# Side-chain changes in a minibinder against a LemA family protein

The target is a LemA family protein from Enterobacterales, possibly a single domain of it. Its site combines hydrophobic and charged helical surfaces with polar loops.

Target sequence: MVQERQKNNIIPNLEKVVEQYRQHEASLFEKITELRSSLKQLNTDNVDLKTLADTQAKTTMLLNGLYAVAENYPDLKASQVFNNLMAEITEQQENIGAAIRIFNQNVEAFNNGIEVFP

Starting binder, a 65-residue helical miniprotein: MTHREEFEQLIAEIRGDPGAATDEEVVRGLLLMWRIWEEDPDDLSDEELDFYRSFRREAAARARR

Predicted structure:
Amino acid sequence: MVQERQKNNIIPNLEKVVEQYRQHEASLFEKITELRSSLKQLNTDNVDLKTLADTQAKTTMLLNGLYAVAENYPDLKASQVFNNLMAEITEQQENIGAAIRIFNQNVEAFNNGIEVFP
Amino acid sequence: MTHREEFEQLIAEIRGDPGAATDEEVVRGLLLMWRIWEEDPDDLSDEELDFYRSFRREAAARARR
């Protein structure tokens, strides 16, 4: 039950889980802050490729930082809550990748229409 | 309107079928879900998660076109 709820609130719960390591892992909180800032810039009504790419990069940096931290803290690495949060962030990385590819397809189709239009 | 309310409205507009959605609507559905996932204080329902999984499946298929 707690694990299911943490899926629904991943970034705030991630902050709670990693807070115990804060004095050793300040760069991780910086990565979380940067991702939250990037997410606030995403306009779901008017999505743009630059903001998607920035969000993708920040998600990747967060995941890499989390993997590195987990190697130094066996209790965190073994935590089911932490591993579930990692899986959820990985899903979002995949979703952003799909969104970018769909956008690129639409840009390509638009450009081809312009090229054939007299 | 909250991101959850926007997601519910999007589902209604496409009659619960991401396959009928435009490319823009599929991408919007994924991003709304991330905003709900990150910011909304309430737990997601099983129904909301099912729609999210459907949007993910559709987006993955379209990403391969």

All structures are computed, and every effect on binding is a prediction untested by experiment. Each variant changes the binder and is compared with the baseline, the best design so far.

## Tyrosine in place of Arg28, lysine in place of Arg65

Arg28 forms a salt bridge with target Asp45 and hydrogen-bonds to the Thr44 backbone, while Arg65 hydrogen-bonds to target Gln105. The double mutant should bind far less avidly than the baseline. No reliable pose emerges. Tyrosine cannot supply the salt bridge, but either change could be responsible.

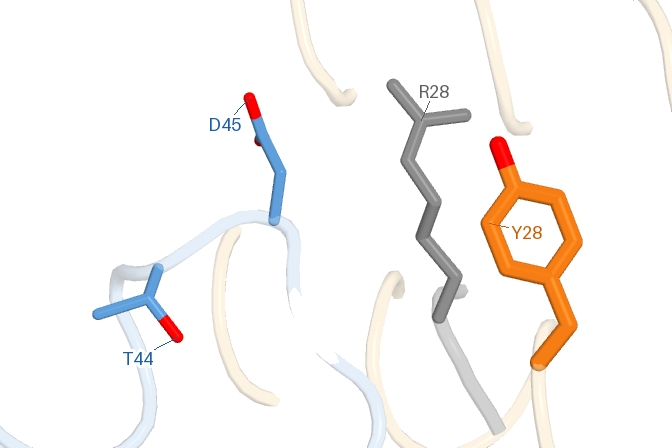
Tyrosine in place of Arg28 near target Thr44 and Asp45, with the old side chain gray, the new one orange and target residues blue. In every panel, a dashed line is a polar contact in that particular model; a bond that most other predictions lack is treated as absent in the text.

## Tyrosine in place of Ala59

Ala59, in the third helix, grazes target Ala98 and Ile102. With tyrosine in place, predicted binding falls steeply. The complex cannot be modeled with confidence, perhaps because this position needs a compact, helix-favoring residue.

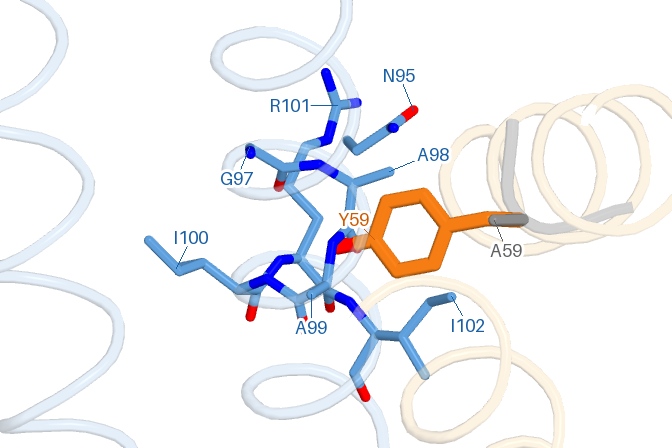
Tyrosine in place of Ala59, overlaid on the earlier pose near target Ala98 and Ile102.

## Leucine in place of Ile36, glutamate in place of Ala59

Ile36 lightly contacts target Asn8, and Ala59 lies by target Ala98 and Ile102. This pair is predicted to hurt binding badly. The pose is uncertain. A charge beside nonpolar residues may be costly, although its effect is not isolated.

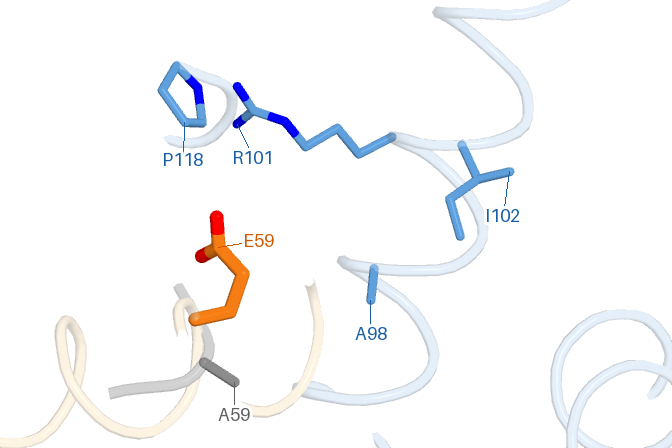
Glutamate in place of Ala59, near target Ala98, Arg101 and Ile102.

## Isoleucine in place of Trp34, leucine in place of Arg35

In the second helix, Trp34 rests against target Leu35, Leu39, Thr55, Thr59, Gln92 and Ile96. Arg35 hydrogen-bonds to the target backbone at Leu39 and Leu42. This mutant should bind more avidly, and it becomes the baseline.

Ile34 contacts target Gln92, Asn95 and Ile96, while the new leucine skims target Leu39, Leu42 and Thr44. Binder Leu30 gains packing against target Ala98 and Ala99, but several hydrogen bonds disappear. Closer nonpolar packing may compensate; neither change can be credited alone.

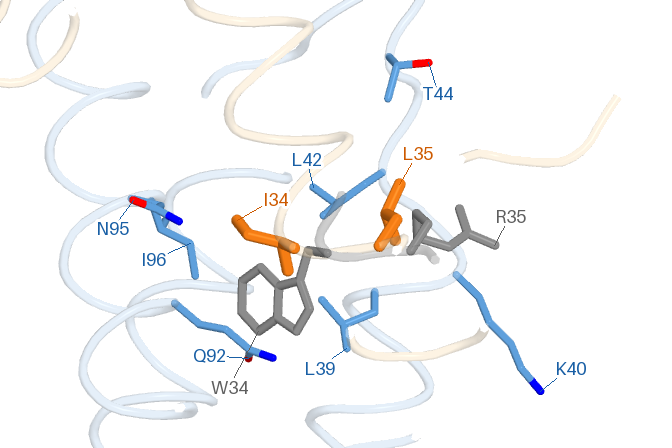
Isoleucine in place of Trp34 and leucine in place of Arg35, near target Leu39, Leu42, Gln92 and Ile96.

## Tryptophan in place of both Asp23 and Ala59

Asp23 touches target Ile102 and hydrogen-bonds to Asn106, while Ala59 borders the same target helix. With both tryptophans in place, expected binding drops sharply. No dependable pose is found, possibly because the bulky rings crowd that helix.

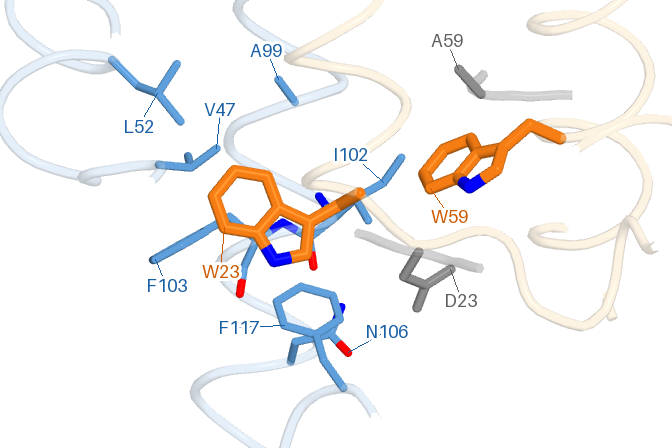
Tryptophan in place of Asp23 and Ala59, overlaid on the earlier pose near target Ile102 and Asn106.

## Arginine in place of Val27, glutamate in place of Leu31

Val27 nestles against target Val47, Ala99 and Ile102, and Leu31 against target Thr44 and Leu52. These changes are predicted to impair binding severely. The binder has no clear placement, plausibly because burying charges in this largely hydrophobic patch is unfavorable.

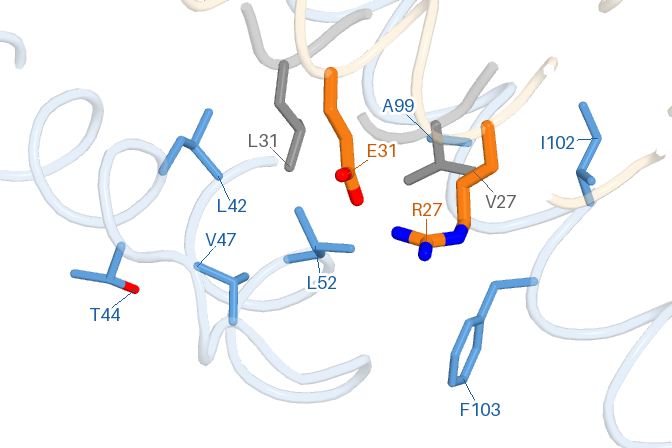
Arginine in place of Val27 and glutamate in place of Leu31, near target Val47, Leu52 and Ile102.

## Histidine in place of Leu32

Leu32 leans on target Thr44. The histidine mutant should bind about as well as the baseline, which is retained. Histidine keeps the contact, suggesting that it does not require an aliphatic side chain.

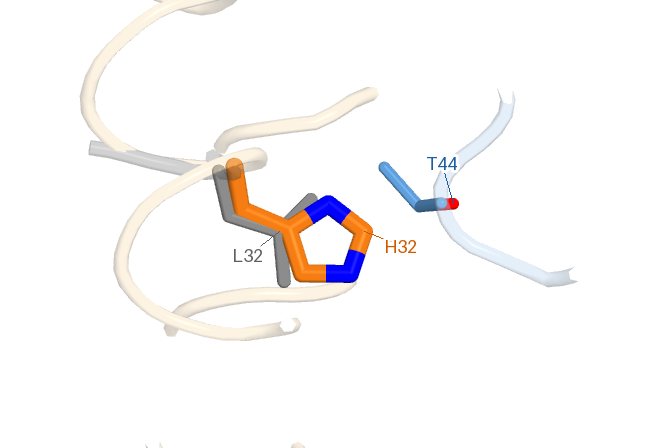
Histidine in place of Leu32, beside target Thr44.

## Leucine in place of Ser45

Ser45 lies in a loop without a stable target contact. With leucine in place, predicted binding stays roughly level, and the change is not kept. Leucine only brushes target Gln3. Binder Asp46 and Leu49 gain contacts nearby, apparently to little effect.

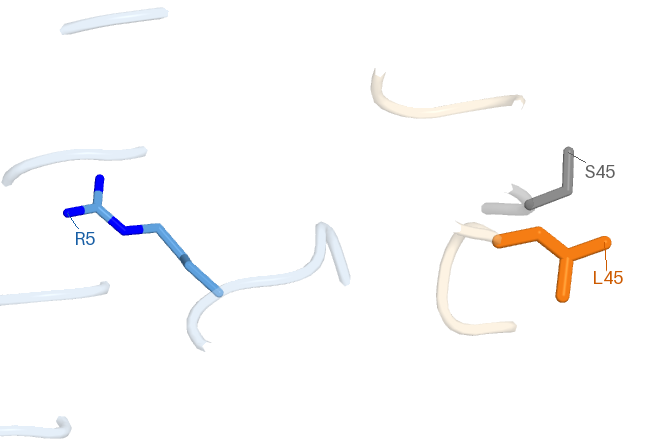
Leucine in place of Ser45, near target Arg5.

## Tyrosine in place of Arg56

Arg56, in the third helix, contacts target Glu91, forms a salt bridge with Glu94 and hydrogen-bonds to Asn95. Tyrosine is predicted to hurt binding greatly. It retains only packing against Asn95, so this acidic patch probably needs a positive partner.

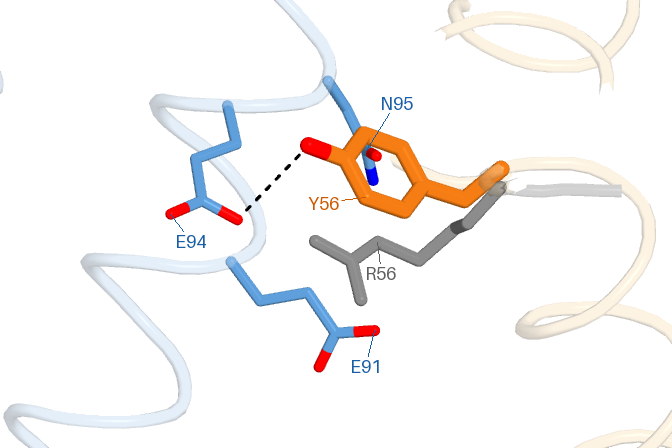
Tyrosine in place of Arg56, near target Glu91, Glu94 and Asn95.

## Arginine in place of Trp37

Trp37 lies against target Lys7 and Ile10, and its backbone hydrogen-bonds to those of Asn9 and Ile10. The arginine mutant should bind more avidly, and it is carried forward.

Arginine preserves the backbone pairing and Ile10 packing. It adds a salt bridge with target Glu88 and hydrogen bonds to Asn8 and the Arg5 and Lys7 backbones. Its long, charged side chain likely suits this polar region better than an aromatic ring.

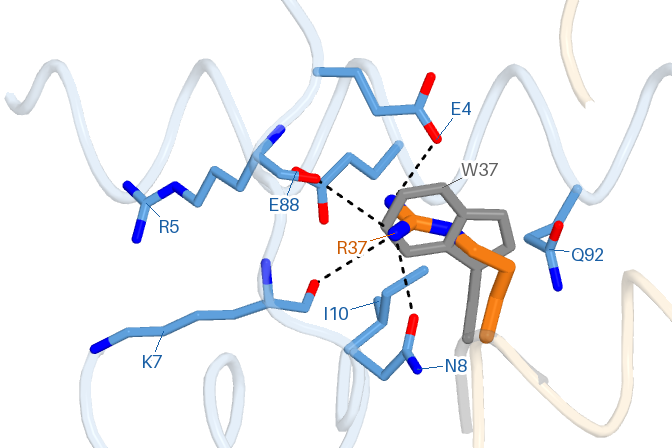
Arginine in place of Trp37, near target Lys7, Asn8, Ile10 and Glu88.

## Lysine in place of Glu6, tryptophan in place of Ile34

Glu6, in the first helix, sits near the like-charged target Asp45. Ile34 contacts target Gln92, Asn95 and Ile96. With both changes in place, predicted binding rises, giving a new baseline.

Lys6 forms a salt bridge with Asp45, while binder Arg28 loses its own. The restored tryptophan again reaches target Leu35, Leu39, Thr55 and Thr59. Relieved repulsion and fuller packing may both contribute, so the earlier gain need not reflect a preference for isoleucine.

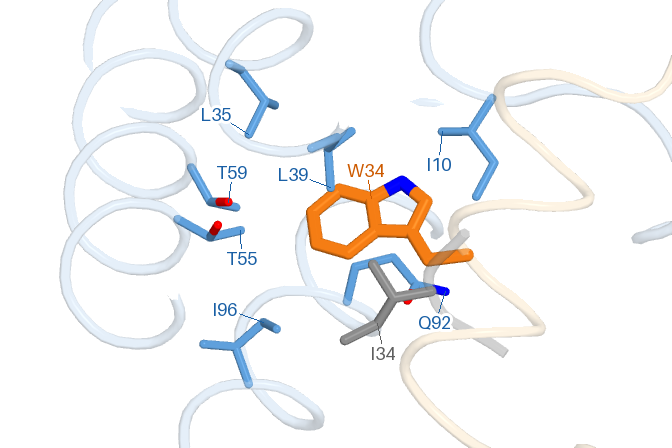
Tryptophan in place of Ile34, among target Leu35, Leu39, Thr55, Thr59 and Ile96.

## Histidine in place of Arg37, lysine in place of Glu38

Arg37 forms a salt bridge with target Glu88, and Glu38 with target Arg36. The pair is expected to weaken binding greatly. Both bridges vanish, although His37 still contacts target Ile10 and Lys38 touches target Leu39. Lost charge complementarity is the likely cause.

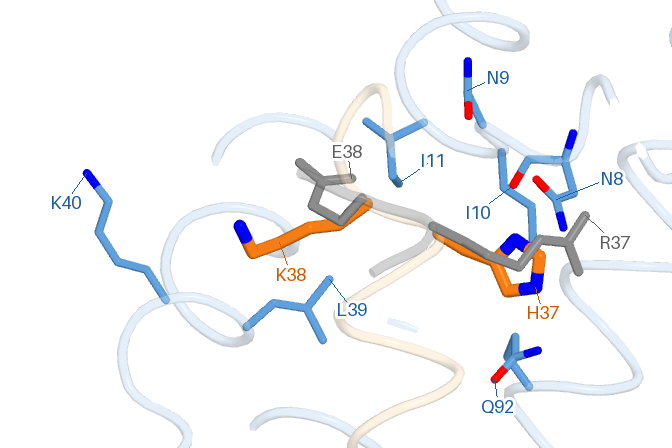
Histidine in place of Arg37 and lysine in place of Glu38, near target Ile10 and Leu39.

## Lysine in place of Arg64

Arg64, near the binder's end, makes marginal contact with target Gln105. The lysine mutant should bind much as the baseline does, and it is not adopted. Both charge and light contact persist, which probably explains the tolerance.

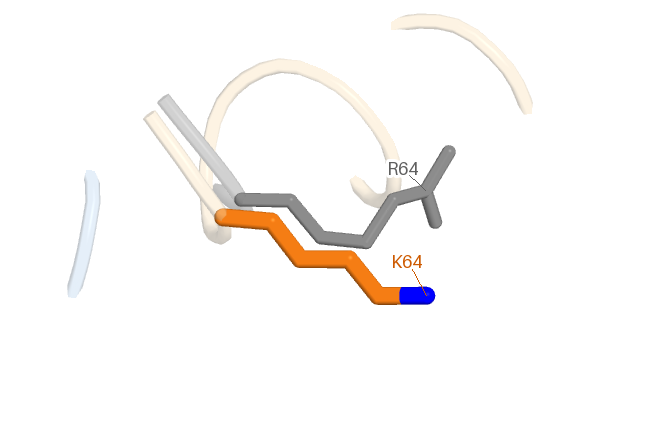
Lysine in place of Arg64, with no target residue close enough to be drawn.

## Glycine in place of Ala59

Ala59 still just reaches target Ala98 and Ile102. With glycine in place, predicted binding falls steeply. No trustworthy pose results. Glycine may loosen the helix, whereas larger residues may crowd the target, leaving alanine as the best fit tested.

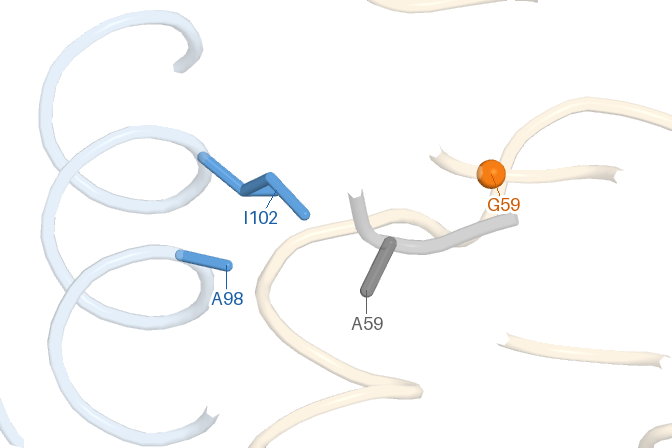
Glycine in place of Ala59, overlaid on the earlier pose beside target Ala98 and Ile102.

## Isoleucine in place of Arg56

Arg56 now forms salt bridges with target Glu91 and Glu94, besides hydrogen-bonding to Asn95. Isoleucine is predicted to hurt binding severely. The pose is unresolved, presumably because a nonpolar side chain replaces none of these bonds.

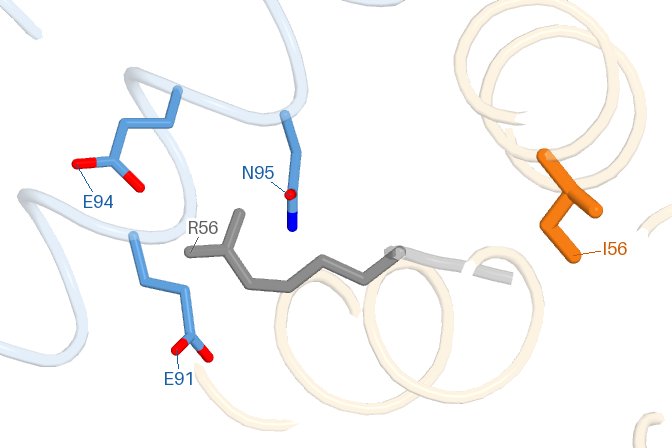
Isoleucine in place of Arg56, overlaid on the earlier pose near target Glu91, Glu94 and Asn95.

## Glutamine in place of Asp23, asparagine in place of Arg56

Asp23 rests on target Ile102, and Arg56 engages target Glu91, Glu94 and Asn95. This mutant should bind less avidly than the baseline. Gln23 adds a hydrogen bond to target Gln105, while Asn56 offers only a hydrogen bond to Glu91. The missing salt bridges probably outweigh the gain, though the changes are not separated.

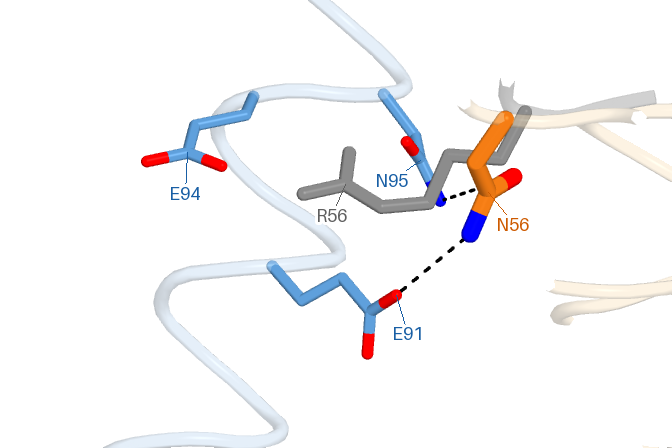
Asparagine in place of Arg56, near target Glu91, Glu94 and Asn95.

## The final design and what the target favors

The best design carries lysine in place of Glu6, leucine in place of Arg35 and arginine in place of Trp37, with Trp34 restored. It has a confidently modeled interface and is predicted to bind far better than the starting binder.

Final sequence: MTHREKFEQLIAEIRGDPGAATDEEVVRGLLLMWLIREEDPDDLSDEELDFYRSFRREAAARARR

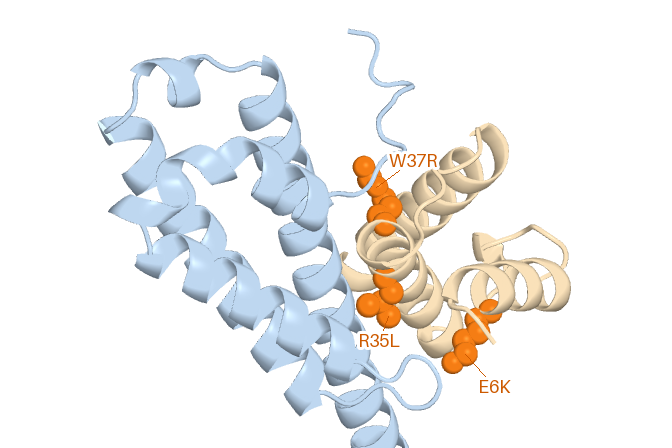
The final complex, with the target pale blue, the binder pale orange and side chains that differ from the start as orange spheres.

The predictions favor a hydrophobic second-helix face, with binder Val27, Leu31, Trp34 and Leu35 covering target Leu39, Leu42, Val47, Leu52, Ile96 and Ile102. Around it they favor complementary charges, most clearly binder Arg37 at target Glu88 and binder Arg56 at target Glu91 and Glu94. Evidence for binder Lys6 at target Asp45, and binder Glu38 at target Arg36, comes only from paired changes.

Binder positions 32, 45 and 64 tolerate the substitutions tried. The predictions argue against charging the hydrophobic face, removing the salt bridges, or replacing Ala59 with anything larger or smaller.